How can a small helical protein grip a surface where greasy side chains lie among charged ones? The target, a bacterial glutamyl-tRNA amidotransferase, poses this problem with helices that mix leucine, alanine and methionine with arginine, lysine and glutamate.

Target sequence: MSITVRLREDLKAAMKSKDKVRKSVIRLALAGLKNAELEKGSSLSDTEEIEVMARQAKMRRDSIEEYEKVGRFDAADAERAEMDIIMGYLPRQVSEDEIRRIISEAIAETGAAEPRDIGKVMGIVMPKLKGRADGKLVNSIAREMLETTGDAL

Starting binder, 87 residues: MIARIQRRIIRLFRRLRARHPARVAERAFRRYEARPTLETARRFFRKANKGYQDFARNNPRARRNERDELSELLDALEALEEAIKRA

All structures and effects on binding here are a computer model's best guesses, not measurements. Each trial makes one mutation in the binder, starting from the best design so far, and is judged against that design.

## Trial 1

Does changing phenylalanine 45 to histidine leave predicted affinity intact?

Result: No, predicted affinity drops. Phe45, in the binder's third helix, lies against the target's Ala31, Lys34, Asn35 and Leu38. Smaller, more polar histidine may suit that patch less well, though the variant cannot be placed reliably.

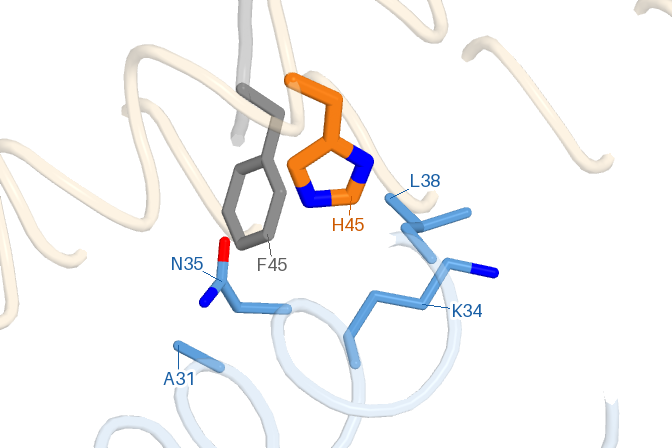
Phenylalanine 45 (gray) to histidine (orange), overlaid on the earlier pose, with target Ala31, Lys34, Asn35 and Leu38 (blue). Only one of the repeated predictions is pictured each time, with dashes for its possible hydrogen bonds; the description keeps to bonds found in a majority of the models.

## Trial 2

With serine 71 changed to aspartate, would the binder be expected to hold on more firmly?

Result: No, less firmly. Ser71, in the fifth helix, rests against target Arg27. An acid might seem a natural partner for arginine, but the variant's pose is too uncertain to explain the loss.

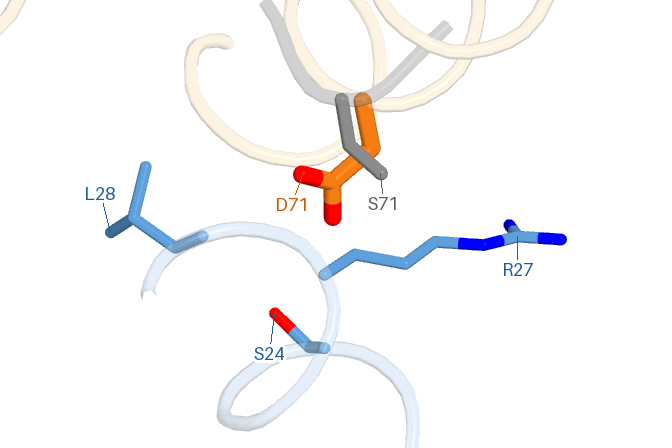
Serine 71 to aspartate, with target Ser24, Arg27 and Leu28.

## Trial 3

Does the glutamate 81 to valine variant gain or lose predicted affinity?

Result: It loses predicted affinity. Glu81, in the fifth helix, forms a salt bridge with target Lys34. Valine has no charge to offer, a plausible cause, although no dependable pose confirms it.

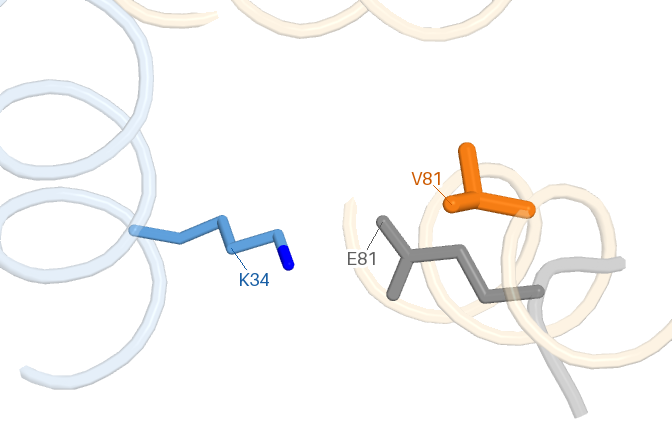
Glutamate 81 to valine, overlaid on the earlier pose, with target Lys34.

## Trial 4

If built, would the glutamine 53 to valine variant beat the best design so far?

Result: Most likely, yes; it is predicted to bind better, and Val53 is carried forward. Gln53, in the third helix, only grazes target Gln56 and Met59. Valine makes no consistent contact at this stage, so the contacts leave the gain unexplained.

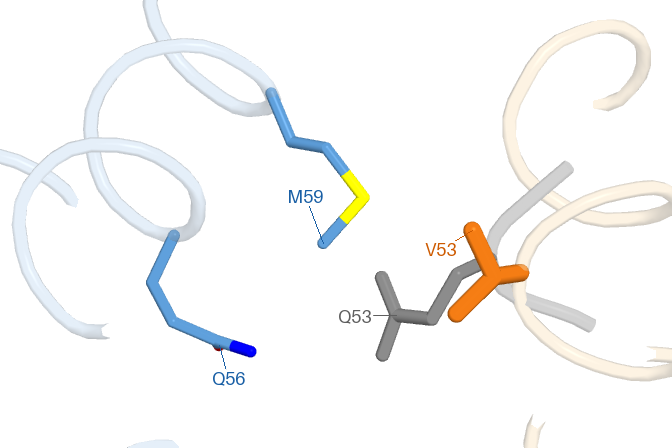
Glutamine 53 to valine, with target Gln56 and Met59.

## Trial 5

Where does serine 71 to arginine belong: stronger binder, weaker binder or no change?

Result: A much weaker binder, by prediction. No trustworthy pose emerges. Taken with the aspartate result, this suggests that the spot beside target Arg27 prefers a small neutral residue, and arginine may add charge repulsion to crowding.

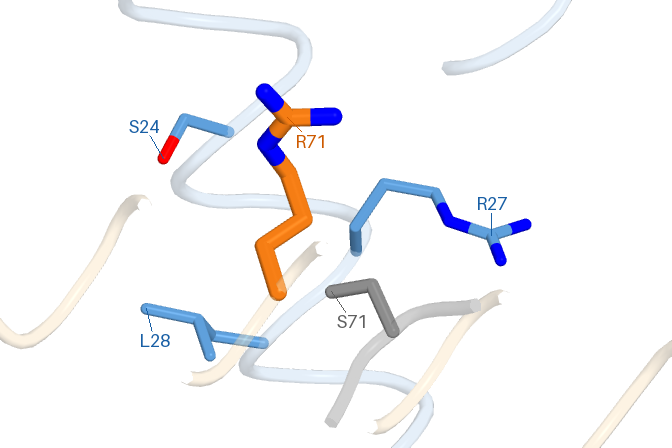
Serine 71 to arginine, with target Ser24, Arg27 and Leu28.

## Trial 6

Does changing arginine 17 to glycine leave predicted affinity as it is?

Result: No, predicted affinity rises greatly, and Gly17 is kept. Neither residue at this loop position steadily touches the target, yet the binder shifts. Its Asn49 gains a hydrogen bond to the backbone of target Ala31, its Tyr52 meets the same alanine, and its Lys50 meets target Asn35. Binder Arg42 leaves target Leu38, and Phe45 leaves target Ala31 and Asn35. Glycine's flexibility may let the helices settle differently.

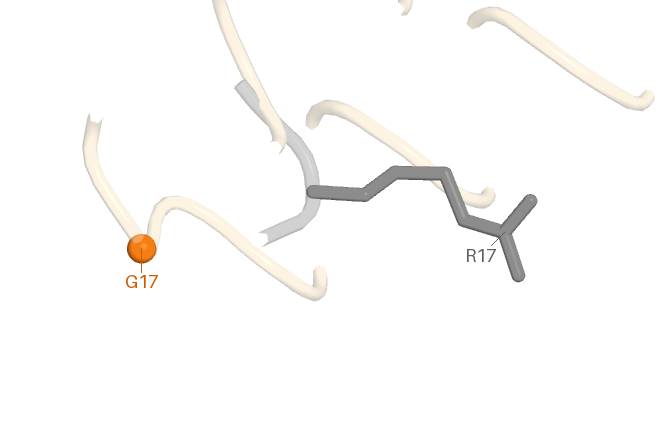
Arginine 17 to glycine, with the earlier binder overlaid on the new pose.

## Trial 7

With asparagine 49 changed to tyrosine, would the modelled grip be firmer?

Result: No, it is predicted to loosen. Tyrosine at this third-helix position covers target Ala31, Gly32 and Asn35 and hydrogen-bonds to Gln56, but the bond to Ala31's backbone disappears. The pose shifts, and binder Lys50, Tyr52 and Val53 each lose a contact. The ring probably disrupts more than it adds.

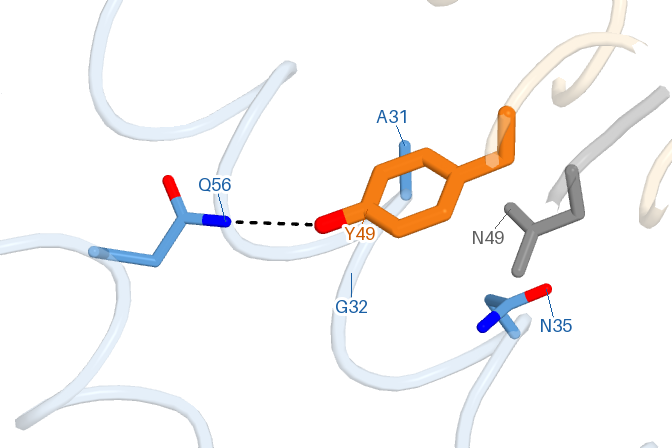
Asparagine 49 to tyrosine, overlaid on the new pose, with target Ala31, Gly32, Asn35 and Gln56.

## Trial 8

Does the lysine 50 to serine variant gain or lose predicted affinity?

Result: Neither; predicted affinity is about the same, and Lys50 stays. This third-helix lysine leans on target Asn35, which serine hardly reaches, so that contact seems to contribute little.

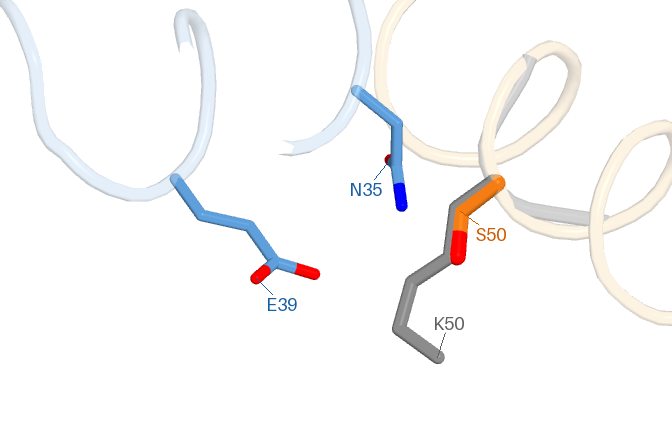
Lysine 50 to serine, with target Asn35 and Glu39.

## Trial 9

Assuming the glutamate 78 to glutamine variant were made, would it outdo the best design so far?

Result: Probably not; predicted binding falls far short. In the current pose, Glu78 of the fifth helix forms a salt bridge with target Arg27. Neutral glutamine only brushes that arginine, and binder Arg64 loses its hydrogen bond to target Tyr67. Either loss could contribute.

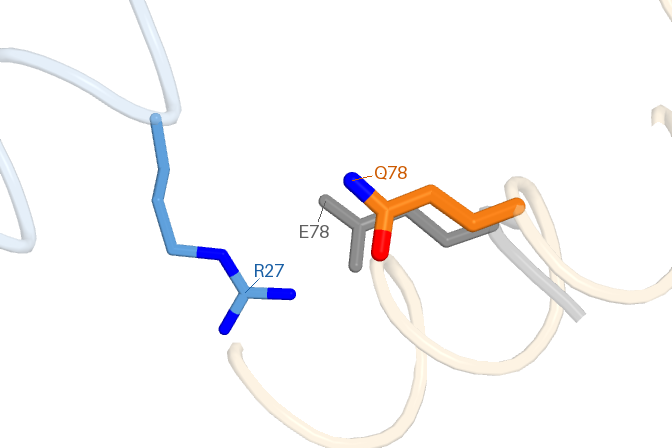
Glutamate 78 to glutamine, with target Arg27.

## Trial 10

How should phenylalanine 45 to valine be sorted: stronger, weaker or unchanged?

Result: Much weaker in predicted binding. Phe45 now rests on target Leu38, which the shorter valine scarcely reaches. Binder Lys50 and Val53 also lose contact with target Asn35 and Gly32, respectively. Being hydrophobic is apparently not enough without reach.

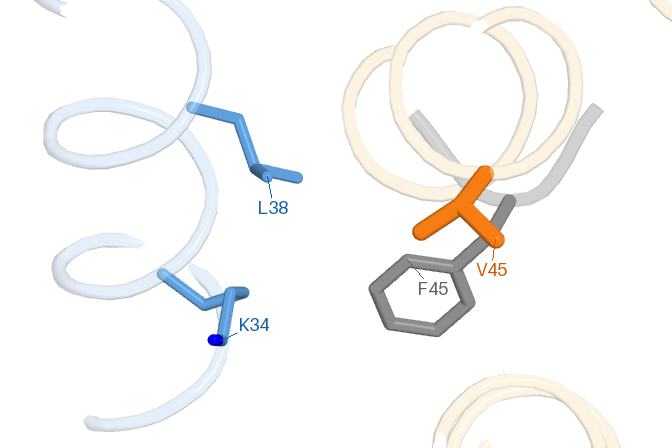
Phenylalanine 45 to valine, with target Lys34 and Leu38.

## Trial 11

Does changing proline 60 to tyrosine preserve predicted affinity?

Result: No, predicted affinity falls. Pro60, in the fourth helix, sits against target Tyr67. The new tyrosine lies against target Glu79 instead, and binder Arg64 loses its hydrogen bond to Tyr67. Proline's compact ring may fit that aromatic neighbor better.

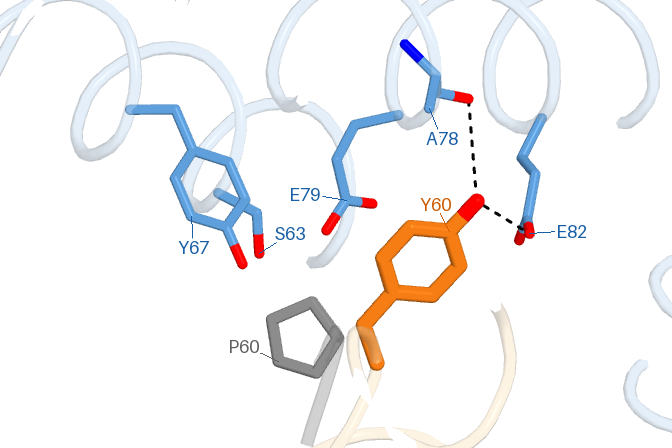
Proline 60 to tyrosine, with target Ser63, Tyr67, Ala78, Glu79 and Glu82.

## Trial 12

Would changing phenylalanine 45 to glutamine make the binder hold more firmly?

Result: No, it is expected to hold less firmly. Glutamine still reaches target Leu38, but nearby contacts rearrange. Binder Asn49 trades its hydrogen bond to target Ala31 for contact with Leu38, and Val53 leaves target Gly32. Length seems to replace only part of what the ring supplies.

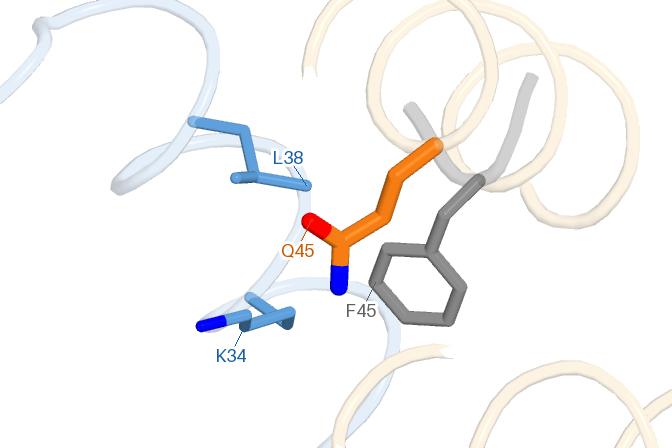
Phenylalanine 45 to glutamine, with target Lys34 and Leu38.

## Trial 13

Is predicted affinity gained or lost on changing phenylalanine 45 to glycine?

Result: A great deal of predicted affinity is lost. With no side chain, position 45 gives up target Leu38, and the binder shifts. Its Arg64 gains a salt bridge to target Glu82, but Pro60 leaves target Tyr67 and Arg63 loses its bridge to target Glu79. The ring may help position the whole interface.

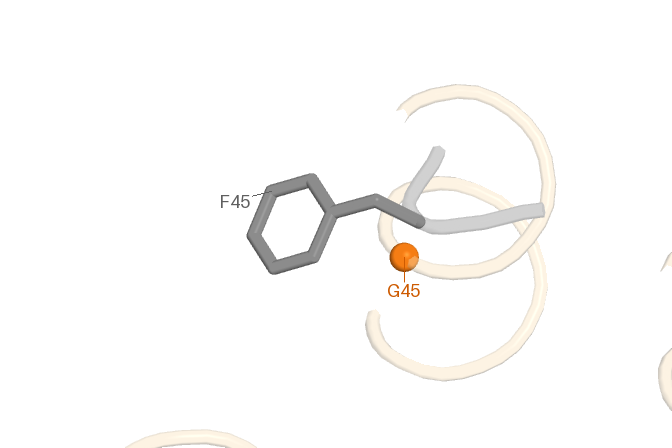
Phenylalanine 45 to glycine, with the earlier binder overlaid on the new pose.

## Trial 14

If built, would the aspartate 75 to alanine variant beat the best design so far?

Result: Probably not; it is predicted to bind far worse. Asp75, in the fifth helix, forms a salt bridge with target Arg27, which short, uncharged alanine hardly touches. Losing that charge pair is the likely cause, though binder Arg64 also loses its bond to target Tyr67.

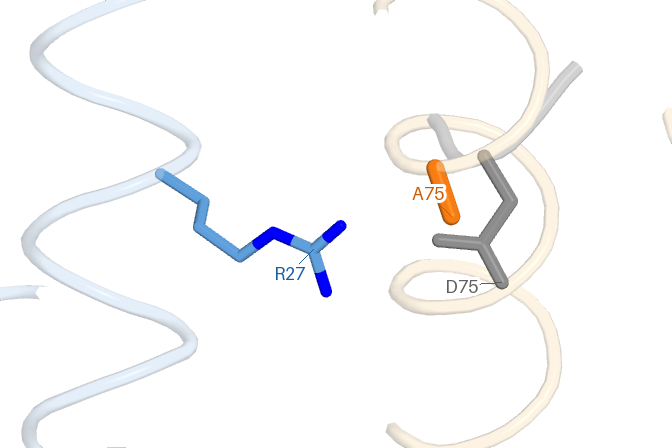
Aspartate 75 to alanine, with target Arg27.

## Trial 15

Which bin fits valine 53 to glutamine: stronger binder, weaker binder or no change?

Result: A much weaker binder is predicted. In the present pose, Val53 nestles against target Ala31 and Gly32. Restored glutamine touches Leu28 and Ala31 instead, while binder Lys50 leaves target Asn35 and Arg64 loses its bond to target Tyr67. A compact nonpolar group probably suits this surface of small residues better.

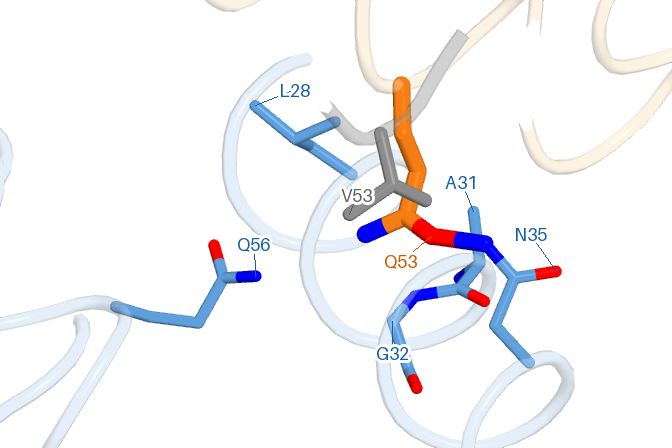
Valine 53 to glutamine, with target Leu28, Ala31, Gly32, Asn35 and Gln56.

## Trial 16

Does predicted affinity survive changing proline 60 to lysine?

Result: No, predicted affinity drops. Lysine keeps contact with target Tyr67, adds Ser63 and forms a salt bridge with Glu66. As with tyrosine here, however, binder Arg64 loses its hydrogen bond to Tyr67. Proline may support a local geometry worth more than the added charge pair.

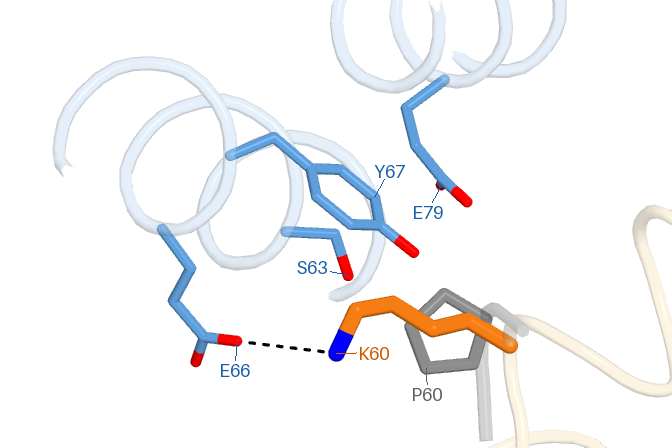
Proline 60 to lysine, with target Ser63, Glu66, Tyr67 and Glu79.

## Trial 17

With phenylalanine 45 changed to tyrosine, would the binder hold on more tightly?

Result: No, less tightly, according to the prediction. Tyrosine keeps the contact with target Leu38 and adds Lys34, so the contacts do not explain the decline. Its hydroxyl may be costly to shield from water.

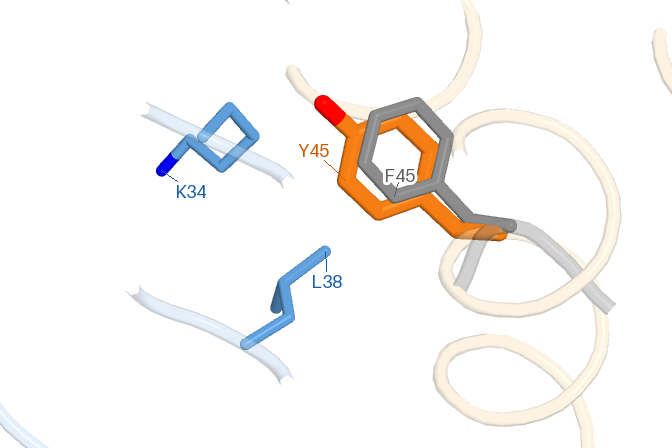
Phenylalanine 45 to tyrosine, with target Lys34 and Leu38.

## Trial 18

Does the glutamate 78 to asparagine variant gain or lose predicted affinity?

Result: Neither; predicted affinity is essentially unchanged, and Glu78 stays. Like glutamine, asparagine gives up the salt bridge and only skims target Arg27, so the missing charge alone cannot explain glutamine's large loss. The bond from binder Arg64 to target Tyr67 is not lost this time, which may account for the difference.

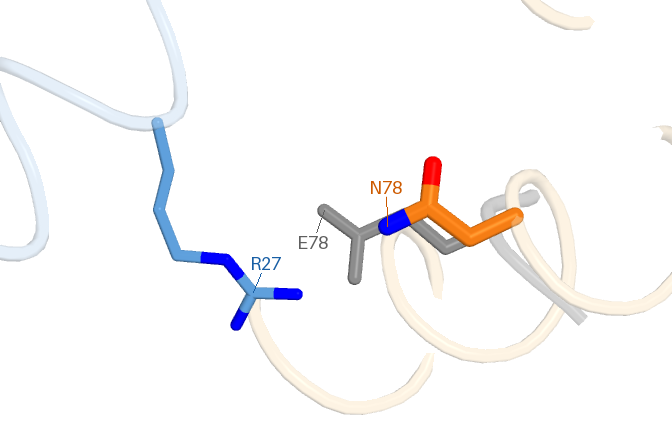
Glutamate 78 to asparagine, with target Arg27.

## Trial 19

Assuming the arginine 57 to leucine variant were built, would it surpass the best design so far?

Result: Most likely, yes; predicted binding improves, and Leu57 is kept. Arg57, in the third helix, touches target Met59 but sits near the like charge of target Arg55. Leucine fits against target Leu28, Gln56 and Met59, probably both relieving repulsion and extending nonpolar contact.

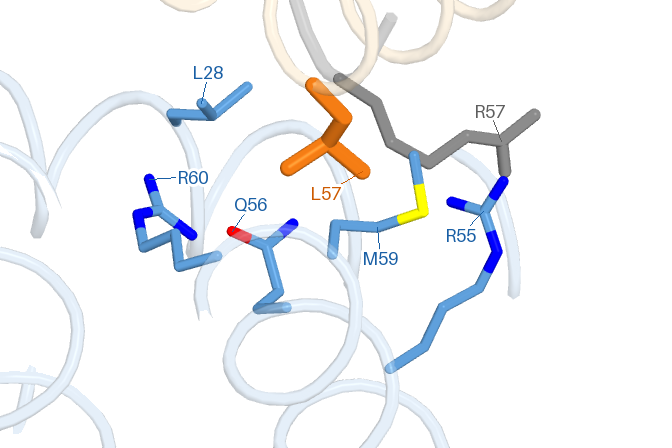
Arginine 57 to leucine, with target Leu28, Arg55, Gln56, Met59 and Arg60.

## The best design overall

The best design combines arginine 17 to glycine, glutamine 53 to valine and arginine 57 to leucine. It is predicted to bind far better than the start, with a confidently modelled interface.

Final sequence: MIARIQRRIIRLFRRLGARHPARVAERAFRRYEARPTLETARRFFRKANKGYVDFALNNPRARRNERDELSELLDALEALEEAIKRA

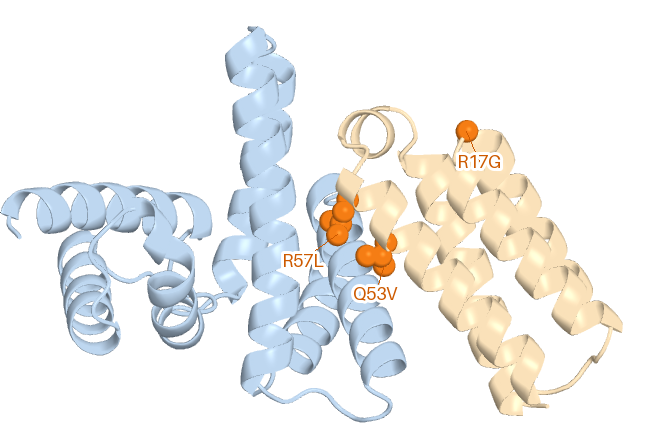
The final complex, with the target pale blue, the binder pale orange and side chains that differ from the start as orange spheres.

## What this target wants

The predictions favor a largely nonpolar third helix, with Phe45 on target Lys34 and Leu38, compact Val53 on Ala31 and Gly32, and Leu57 on Leu28, Gln56 and Met59. Among these, binder Asn49 supplies a hydrogen bond to the target's backbone. Away from the interface, glycine is preferred to arginine at loop position 17.

Around this core, they favor Pro60 and a hydrogen-bonding Arg64 at target Tyr67, small Ser71 and acidic Asp75 at target Arg27, and acidic Glu81 at target Lys34. Binder position 50 tolerates serine, and position 78 tolerates asparagine but not glutamine.

They disfavor shorter or more polar residues at 45, a bulky ring at 49, glutamine at 53, arginine at 57, large replacements for Pro60, either charge at 71, and nonpolar substitutes for the acids at 75 and 81.